# Heavy- and light-chain substitutions in an antibody Fv against an HTH cro/C1-type domain

The target is an HTH cro/C1-type domain-containing protein, and the binder is an antibody Fv.

Target sequence: MSRRKNNGSKIALARKELNLTQKQLAATTGINKSTLSQIENGKFSGSLDILERYLDALDLQLTVEPKKRQLPDWDELDTLFGDE

Starting binder, heavy chain then light chain: VH: EVQLQQSGPELVQPGASVKISCKTSGYNIEKQVIHWVKQSHGKSLEWIGGIYAYRETPSYKQSFKDKATLTVDKSSSTAYMELNSLTSEDSAVYYCATGMFQYWGQGTLVTVSA VL: DILLTQSPAILSVSPGERVSFSCRASQSVGDDLHWFQQRINGSPRLLIEYADELASGIPSRFSGSGSGTDFTLTINSVESEDIADYYCQQNYEDVITFGSGTKLEIK

Predicted structure:
Amino acid sequence: MSRRKNNGSKIALARKELNLTQKQLAATTGINKSTLSQIENGKFSGSLDILERYLDALDLQLTVEPKKRQLPDWDELDTLFGDE
Amino acid sequence: EVQLQQSGPELVQPGASVKISCKTSGYNIEKQVIHWVKQSHGKSLEWIGGIYAYRETPSYKQSFKDKATLTVDKSSSTAYMELNSLTSEDSAVYYCATGMFQYWGQGTLVTVSA
Amino acid sequence: DILLTQSPAILSVSPGERVSFSCRASQSVGDDLHWFQQRINGSPRLLIEYADELASGIPSRFSGSGSGTDFTLTINSVESEDIADYYCQQNYEDVITFGSGTKLEIK
Repeated sequence: MSRRKNNGSKIALARKELNLTQKQLAATTGINKSTLSQIENGKFSGSLDILERYLDALDLQLTVEPKKRQLPDWDELDTLFGDE
Repeated sequence: EVQLQQSGPELVQPGASVKISCKTSGYNIEKQVIHWVKQSHGKSLEWIGGIYAYRETPSYKQSFKDKATLTVDKSSSTAYMELNSLTSEDSAVYYCATGMFQYWGQGTLVTVSA
Repeated sequence: DILLTQSPAILSVSPGERVSFSCRASQSVGDDLHWFQQRINGSPRLLIEYADELASGIPSRFSGSGSGTDFTLTINSVESEDIADYYCQQNYEDVITFGSGTKLEIK
């Protein structure tokens, strides 16, 4: 599952747990229903401002985290100090 | 009941600026968008832009991005639109409206004298 | 930008007649097409949202239909208070556009 599809599913779950429809959220956010559906399905490629507005309405936020990194073994630790 | 109350009519000189207010009541502006729409005499409605009050982030139709400036004061539930460098083509009625245009202000007539 | 073309520019009807307003979009807008009424000296008033959903407080003589590019607003039996300009509006894309309008007159 892509990261966008995974995040979209979390957004959809948050909305459903509040017992709100996409139409109701369109009315409060000013974002049309089709765009809200695209966000929830991981197909939205529009502005960050629109995404953040939808998240605000659901009391969600974006965070930035490093990609998961597997711990190296001892041989790899020697080369890691020379890497960026 | 939801009401959007706009400031009164403006008669201004070419080259001046004008700032129109839109005060909302019965409506929590905080996580909402307020839109602005232009209607020249005898013509259709033209979307200018909107402002998202919570983050105070405006968006504009490209043709208006150098003409209009949208701001908001969340504490007073009031949105503002400033129009700069006015010409006779800016003479119109200007409306504010809620995010999906469910409620509209009464309109503000701006007349730019020759 | 999505162009909305309304036809005809003027409709002239007698009270009690059925009237239909046409709106055509230059590209598909799904059902994100909305209808507004504007009486003389008044603000626009939302009539129909999402092509066919009657807005709160709007009389049942108003109805909407269509999807994609072709949309219709209908008044079953025109009343004198329906004298107004009628606009379609799309918000399918980030840039919102309105149609050119159709004026309803009573003969």

Every structure and every binding outcome here was computed by a model, and none of it is a laboratory result. H: and L: mark the binder's heavy and light chains, and numbering is sequential along each chain shown.

## H:p.Val33Phe

Looked at H:p.Val33Phe first, against the starting design. Predicted call: enhances binding. H:33 sits in the first heavy-chain CDR loop, where H:Val33 had packed on target Arg53 and nothing else. H:Phe33 kept that contact, added packing on target Thr29 and Gly30, and its backbone hydrogen-bonded with the backbone of target Thr28. H:Tyr52 lost a hydrogen bond to target Asp56 along the way. The likely reason for the gain is size: an aromatic ring covers more surface than valine can. H:Phe33 was carried forward into the baseline.

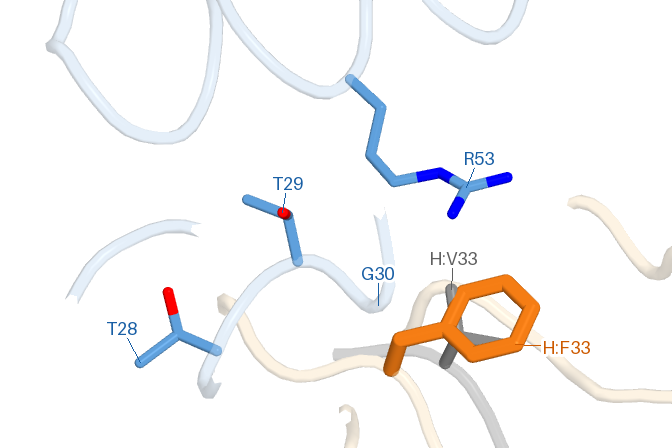
Close-up of H:p.Val33Phe, with the old side chain in gray, the new one in orange and target residues Thr28, Thr29, Gly30 and Arg53 in blue. Each close-up shows one of several predicted models, with close polar atoms joined by dashes; the text follows the consensus of the predictions, so the two can differ.

## H:p.Phe33Tyr + H:p.Gly99Thr + L:p.Asp32Gln

With H:p.Phe33Tyr + H:p.Gly99Thr + L:p.Asp32Gln engineered into the binder, the target was predicted to find it a far looser partner. In the baseline, H:Phe33 made the contacts just described, H:Gly99 in the third heavy-chain CDR grazed target Ala26, Ala27 and Gly30, and L:Asp32 in the first light-chain CDR packed on target Asn32 and hydrogen-bonded to target Ser34. The model could not place the new variant reliably, so there were no new contacts to compare. L:p.Asp32Gln did remove a negative charge, but the three substitutions came together and none can be blamed alone. The baseline stayed put.

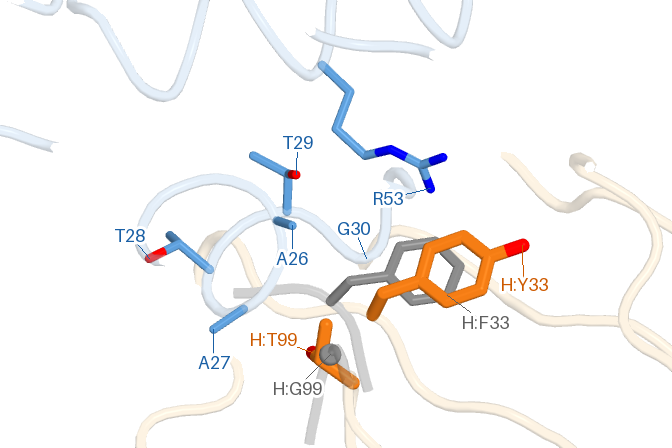
Close-up of H:p.Phe33Tyr and H:p.Gly99Thr, with target residues Ala26, Ala27, Thr28, Thr29, Gly30 and Arg53.

## H:p.Tyr52Leu

The binder bearing H:p.Tyr52Leu was predicted to engage the target far less tightly than the baseline did. H:Tyr52, in the second heavy-chain CDR, had packed on target Arg53 and Asp56, and its side chain had hydrogen-bonded to the backbone of Arg53. Leucine is greasy but has neither a ring nor a hydroxyl, so it could not make that hydrogen bond, which probably mattered beside two charged target residues. The model gave no dependable placement for this variant, so that remains an inference from the old contacts. H:Tyr52 was kept.

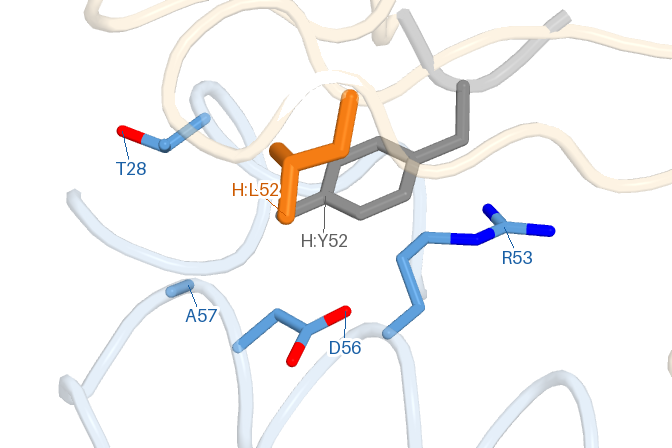
Close-up of H:p.Tyr52Leu, with target residues Thr28, Arg53, Asp56 and Ala57.

## H:p.Phe33Ala

Now, when it came to H:p.Phe33Ala, predicted binding to the target got much worse. This was a single substitution, so the result belongs to this position. H:Phe33 had packed on target Thr29, Gly30 and Arg53 while pairing with target Thr28 through its backbone. Alanine keeps a backbone but has almost no side chain to pack with, and the loss of the ring is the probable cause. Again the model settled on no trustworthy pose, so the fate of the backbone pairing is unknown. H:Phe33 stayed in the baseline.

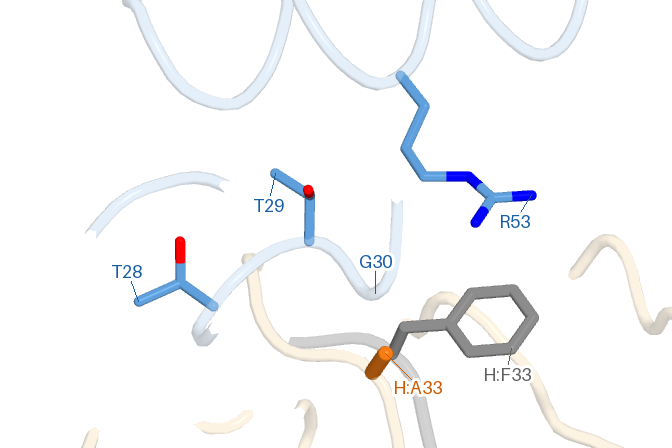
Close-up of H:p.Phe33Ala, with target residues Thr28, Thr29, Gly30 and Arg53.

## H:p.Met100Thr

Regarding the target, the H:p.Met100Thr variant was predicted to be a worse binder than the baseline. H:Met100, in the third heavy-chain CDR, had packed on target Ala26, Ala27, Gly30 and Ile31, a mostly nonpolar patch. H:Thr100 reached only target Ala27. Other contacts went too: H:Gln102 lost its hydrogen bond to the backbone of target Ala27, and L:Asp32 lost both its packing on target Asn32 and its hydrogen bond to target Ser34. L:Tyr50 gained packing on target Lys23. A shorter, more polar side chain probably suits this patch poorly. Methionine was retained.

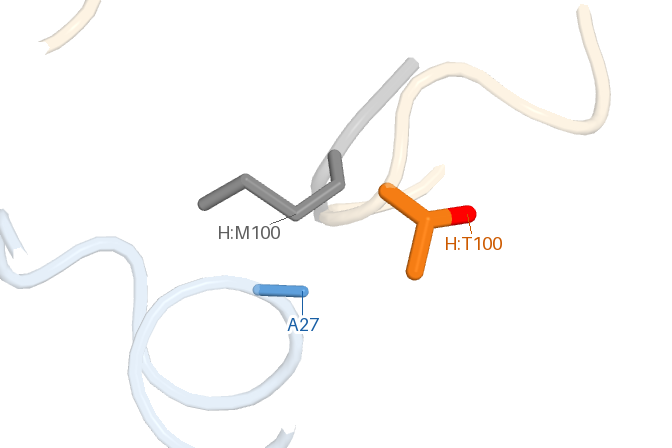
Close-up of H:p.Met100Thr, with the old binder laid onto the new pose and target residue Ala27 drawn.

## L:p.Tyr92Asp

If L:p.Tyr92Asp was made, the binder was predicted to bind the target better. L:92 is in the third light-chain CDR, and L:Tyr92 had touched the target only through its backbone, which hydrogen-bonded to target Asn32. L:Asp92 made no steady contact at all. The visible gain came next door, where L:Glu93 now packed on target Phe44 and Ile50 and hydrogen-bonded to the backbone of target Ser47. Perhaps the smaller side chain gave that neighbor more freedom, though the contacts do not prove it. L:Asp92 joined the baseline.

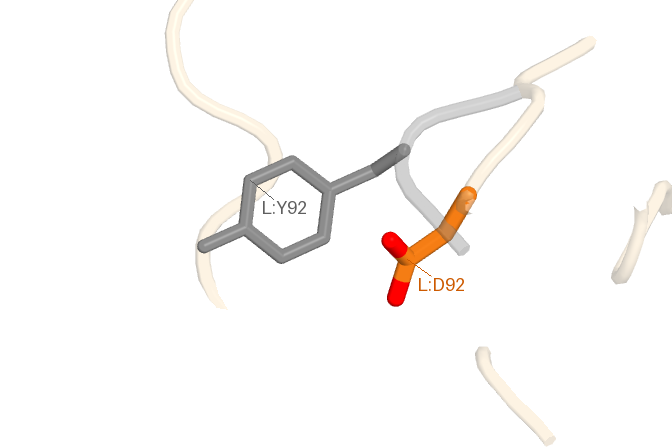
Close-up of L:p.Tyr92Asp, with the old binder laid onto the new pose and no target residue close enough to be drawn.

## H:p.Tyr54Arg + L:p.Asp32Glu + L:p.Glu93Ser

Looked at H:p.Tyr54Arg + L:p.Asp32Glu + L:p.Glu93Ser next. Predicted call: reduces binding. H:Tyr54, in the second heavy-chain CDR, had packed on target Asp56. H:Arg54 kept that, hydrogen-bonded to the Asp56 backbone and formed a salt bridge with target Asp59. L:Glu32 still packed on target Asn32 and bonded to Ser34, and added hydrogen bonds to the backbones of Lys33 and Ser34. L:Ser93, however, swapped contacts with target Phe44, Ser47 and Ile50 for ones with Thr35, and L:Glu53 lost its salt bridge with target Lys33. The light-chain losses may have outweighed the gains, but the trio cannot be untangled. None was carried forward.

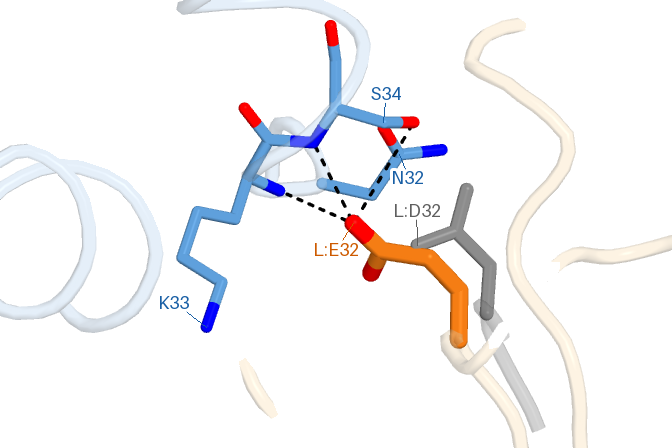
Close-up of L:p.Asp32Glu, with target residues Asn32, Lys33 and Ser34.

## H:p.Lys31Asp + L:p.Asp32Glu + L:p.Asp52Thr

With H:p.Lys31Asp + L:p.Asp32Glu + L:p.Asp52Thr engineered in, the target was predicted to find the binder a looser partner. H:Lys31, in the first heavy-chain CDR, had formed a salt bridge with target Asp59. H:Asp31 carried the opposite charge and only brushed target Thr28 and Thr29. L:Glu32 kept the hydrogen bond to target Ser34 and the packing on Asn32, and also packed on Ser34. L:52, in the second light-chain CDR, had no steady target contact before or after. The lost salt bridge is the clearest change, though the test did not isolate it. The baseline was unchanged.

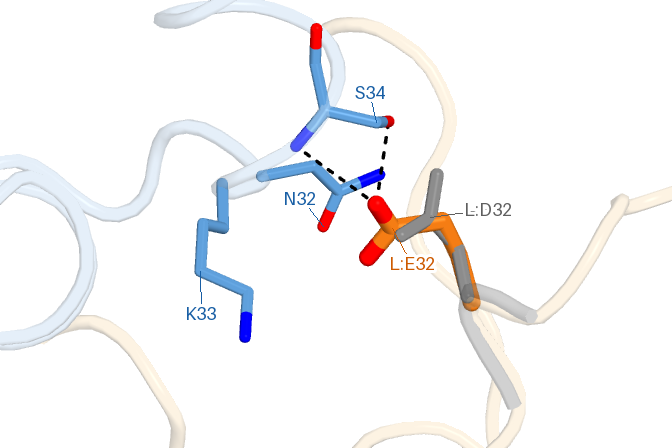
Close-up of L:p.Asp32Glu, with target residues Asn32, Lys33 and Ser34.

## H:p.Lys31Asp

The binder bearing H:p.Lys31Asp alone was predicted to engage the target far less tightly than the baseline did. The salt bridge between H:Lys31 and target Asp59 vanished, and H:Asp31 made only marginal contact with target Thr28. In this background, replacing a positive charge with a negative one near an acidic target residue is a reasonable explanation. The contacts do not show why the fall was larger here than when the same substitution came with two light-chain changes. H:Lys31 stayed.

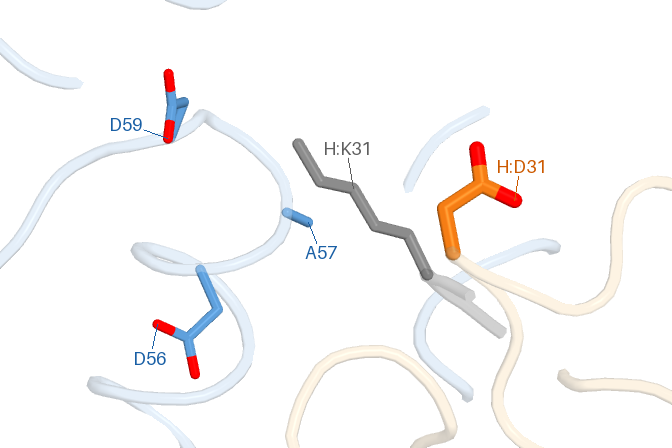
Close-up of H:p.Lys31Asp, with target residues Asp56, Ala57 and Asp59.

## L:p.Asn91Ala + L:p.Glu93Asp + L:p.Asp94Glu

Now, when it came to L:p.Asn91Ala + L:p.Glu93Asp + L:p.Asp94Glu, predicted binding got much worse. All three sit in the third light-chain CDR. L:Asn91 had used its side chain to hydrogen-bond to the backbone of target Gly30; L:Ala91 kept only the backbone hydrogen bond to target Asn32. L:Asp93 left target Phe44, Ser47 and Ile50 for Thr35. L:Glu94 lost the salt bridge that L:Asp94 had made with target Arg53, despite having the same charge. Side-chain length seems to matter in this loop, but the shares of the three cannot be separated. All were dropped.

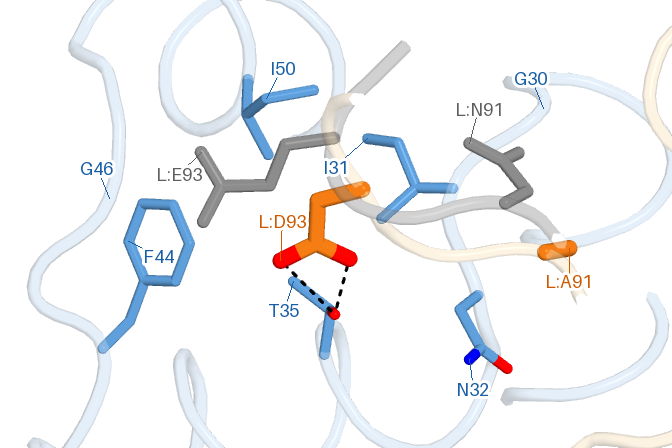
Close-up of L:p.Glu93Asp and L:p.Asn91Ala, with target residues Gly30, Ile31, Asn32, Thr35, Phe44, Gly46 and Ile50.

## L:p.Glu93Ser

Regarding the target, the L:p.Glu93Ser variant was predicted to be a worse binder than the baseline. L:Glu93 had packed on target Phe44 and Ile50 and hydrogen-bonded to the backbone of Ser47. L:Ser93 turned to target Ile31, Asn32 and Thr35, with several hydrogen bonds. H:Tyr52 and L:Asp32 also gained contacts, while L:Asn91 lost its hydrogen bond to the Gly30 backbone. More hydrogen bonds did not bring a better prediction, probably because the short serine could not cover what glutamate had. L:Glu93 was kept.

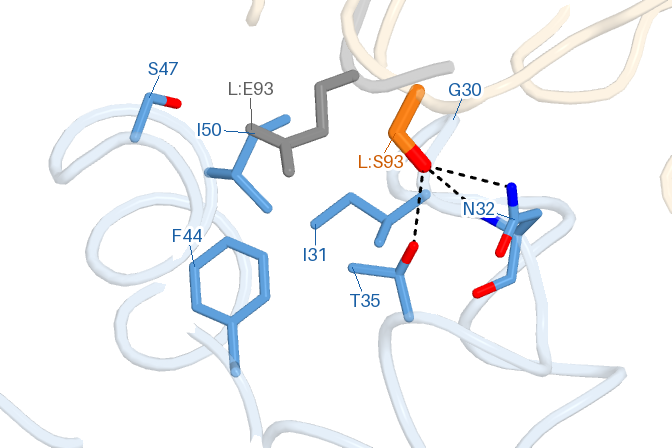
Close-up of L:p.Glu93Ser, with target residues Gly30, Ile31, Asn32, Thr35, Phe44, Ser47 and Ile50.

## H:p.Gly99Tyr

If H:p.Gly99Tyr was made, the binder was predicted to bind the target much worse. H:Gly99 had barely met target Ala26, Ala27, Thr28 and Gly30. H:Tyr99 packed properly on Ala27 and Thr28, and H:Tyr52 gained packing and a hydrogen bond with target Asp56. In exchange, H:Phe33 lost its backbone pairing with target Thr28 and its packing on Thr29, and H:Gln102 lost its hydrogen bond to the Ala27 backbone. The bulky ring probably crowded its neighbors. Glycine remained.

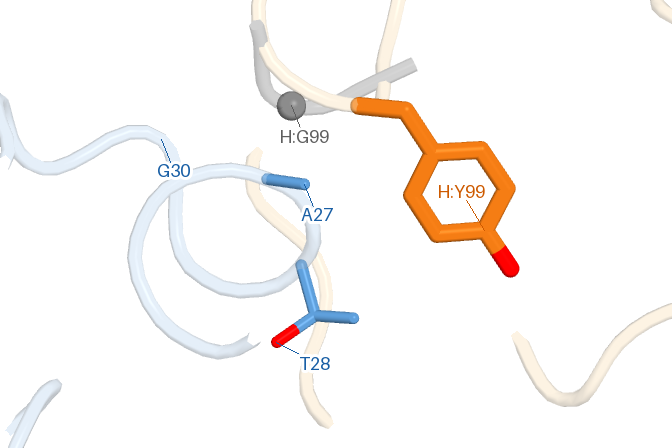
Close-up of H:p.Gly99Tyr, with target residues Ala27, Thr28 and Gly30.

## H:p.Lys31Leu + H:p.Phe33Arg + L:p.Asp94Tyr

Looked at H:p.Lys31Leu + H:p.Phe33Arg + L:p.Asp94Tyr. Predicted call: strongly reduces binding. H:Leu31 packed on target Asp56 but gave up the salt bridge with Asp59. H:Arg33 lost the backbone pairing with target Thr28 and sat against target Arg53, like charge beside like. L:Tyr94 gained contacts with target Ser47 and Ile50 but lost the salt bridge with Arg53. Unfavorable charge is a plausible common thread, with no way to rank the three. The baseline held.

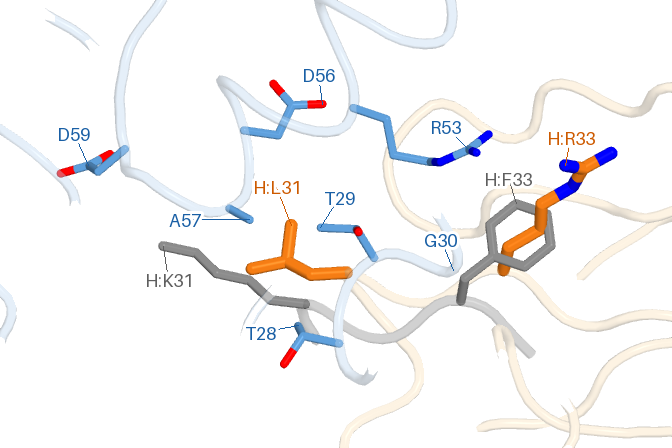
Close-up of H:p.Phe33Arg and H:p.Lys31Leu, with target residues Thr28, Thr29, Gly30, Arg53, Asp56, Ala57 and Asp59.

## H:p.Lys31Asp + H:p.Gln32Leu + H:p.Tyr54Arg

With H:p.Lys31Asp + H:p.Gln32Leu + H:p.Tyr54Arg engineered in, the target was predicted to find the binder a tighter partner. H:Asp31 again lost the salt bridge with target Asp59. H:Leu32 packed on target Thr28, as H:Gln32 had. H:Arg54 kept the packing on target Asp56 and added a hydrogen bond to its backbone. Nearby, H:Tyr27 gained packing on target Thr28, H:Tyr52 on Ala57, and H:Arg55 gained a salt bridge with Glu52. The positive charge of H:Arg54 may have offset the loss of H:Lys31, but the credit belongs to the set. All three were carried forward.

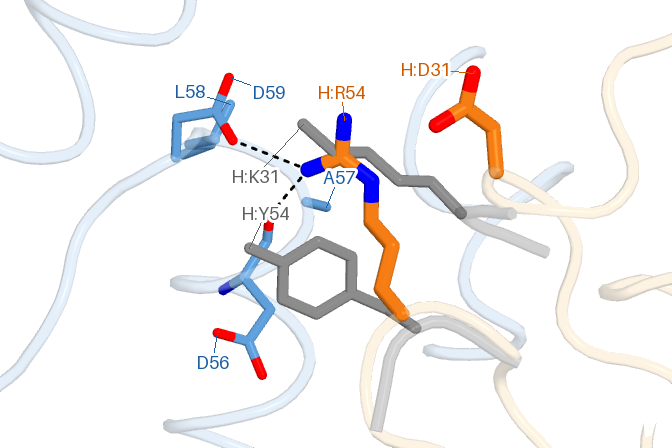
Close-up of H:p.Tyr54Arg and H:p.Lys31Asp, with target residues Asp56, Ala57, Leu58 and Asp59.

## L:p.Glu93Ser in the updated baseline

The binder bearing L:p.Glu93Ser, now tested beside the new heavy-chain residues, was predicted to engage the target less tightly than the baseline did. L:Glu93 had packed on target Phe44, Gly46 and Ile50 and hydrogen-bonded to both the side chain and backbone of Ser47. L:Ser93 kept Ile50 but otherwise moved to Ile31, Asn32 and Thr35. L:Asp94 traded its salt bridge with target Arg53 for a hydrogen bond to Ser47, and L:Asn91 lost the Gly30 backbone. Serine's short reach again looks like the cause. Glutamate stayed.

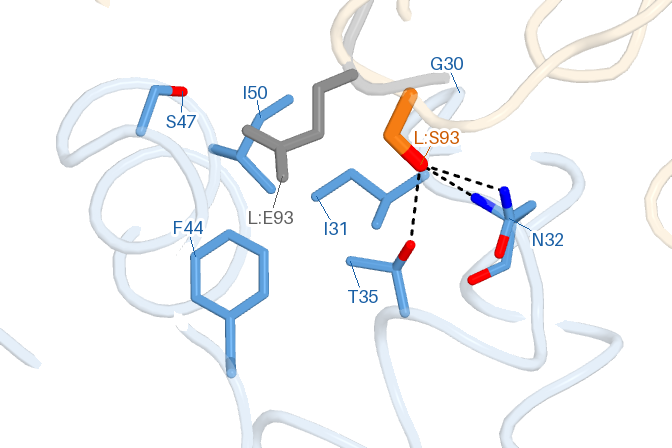
Close-up of L:p.Glu93Ser in the updated baseline, with target residues Gly30, Ile31, Asn32, Thr35, Phe44, Ser47 and Ile50.

## H:p.Leu32Tyr

Now, when it came to H:p.Leu32Tyr, predicted binding got much worse. H:Leu32 had packed on target Thr28, while H:Tyr32 packed on Ala27 instead. H:Asp31 and H:Phe33 gained backbone hydrogen bonds to target Thr28 and Ala27. Against that, H:Tyr27 lost Thr28, H:Tyr52 lost Ala57 and H:Arg55 lost its packing on Glu52. The larger ring may have shifted the loop, but this mixed ledger does not fully explain so large a drop. H:Leu32 was retained.

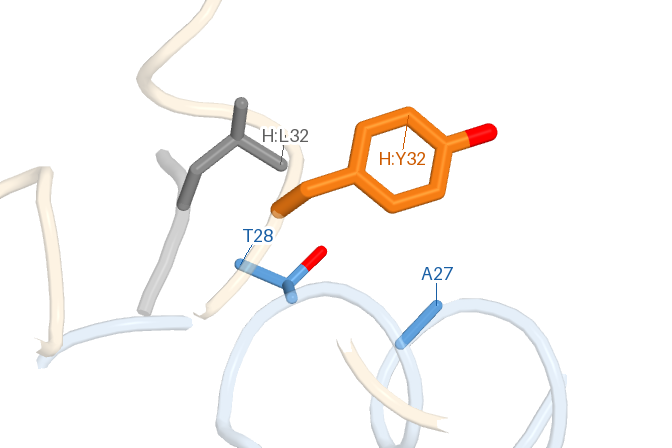
Close-up of H:p.Leu32Tyr, with target residues Ala27 and Thr28.

## The final design

The best design overall was the baseline set by H:p.Lys31Asp + H:p.Gln32Leu + H:p.Tyr54Arg, which also carried H:p.Val33Phe and L:p.Tyr92Asp. It was predicted to bind far better than the starting design.

Final binder, heavy chain then light chain: VH: EVQLQQSGPELVQPGASVKISCKTSGYNIEDLFIHWVKQSHGKSLEWIGGIYARRETPSYKQSFKDKATLTVDKSSSTAYMELNSLTSEDSAVYYCATGMFQYWGQGTLVTVSA VL: DILLTQSPAILSVSPGERVSFSCRASQSVGDDLHWFQQRINGSPRLLIEYADELASGIPSRFSGSGSGTDFTLTINSVESEDIADYYCQQNDEDVITFGSGTKLEIK

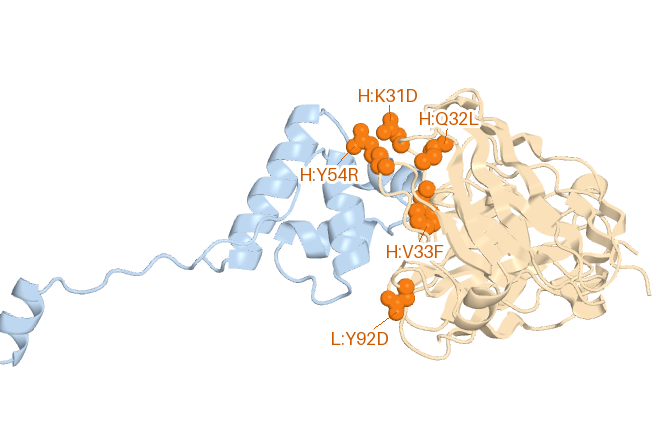
The whole final complex, with the target in pale blue, the binder in pale orange and the side chains that differ from the start shown as orange spheres.

## What this target wants from a binder

The predictions favored a large aromatic at H:33, against target Thr28, Thr29 and Arg53. Phenylalanine beat valine and alanine in single tests; tyrosine and arginine failed only in company, so their own effects are unsettled. H:Tyr52 was worth keeping over leucine, and H:Met100 over threonine, the latter against target Ala26, Ala27 and Gly30. H:99 favored glycine over a bulky tyrosine, and H:32 favored leucine over tyrosine.

Near target Glu52, Asp56 and Asp59, positive charge looked useful. Losing H:Lys31 alone was costly, yet H:Asp31 was tolerated alongside H:Leu32 and H:Arg54, so the whole patch should be judged together.

On the light chain, L:93 favored glutamate, long enough to reach target Phe44, Ser47 and Ile50; serine was predicted worse in both backgrounds. L:Asp92 was preferred to tyrosine even without touching the target. L:Asn91 and L:Asp94 contacted target Gly30 and Arg53, but were changed only in groups, so keeping them is the cautious choice. The same goes for L:Asp32, which met target Asn32 and Ser34. What the predictions warned against was bulk where the loops are tight, short side chains where reach is needed, and counting new contacts without asking which old ones were lost.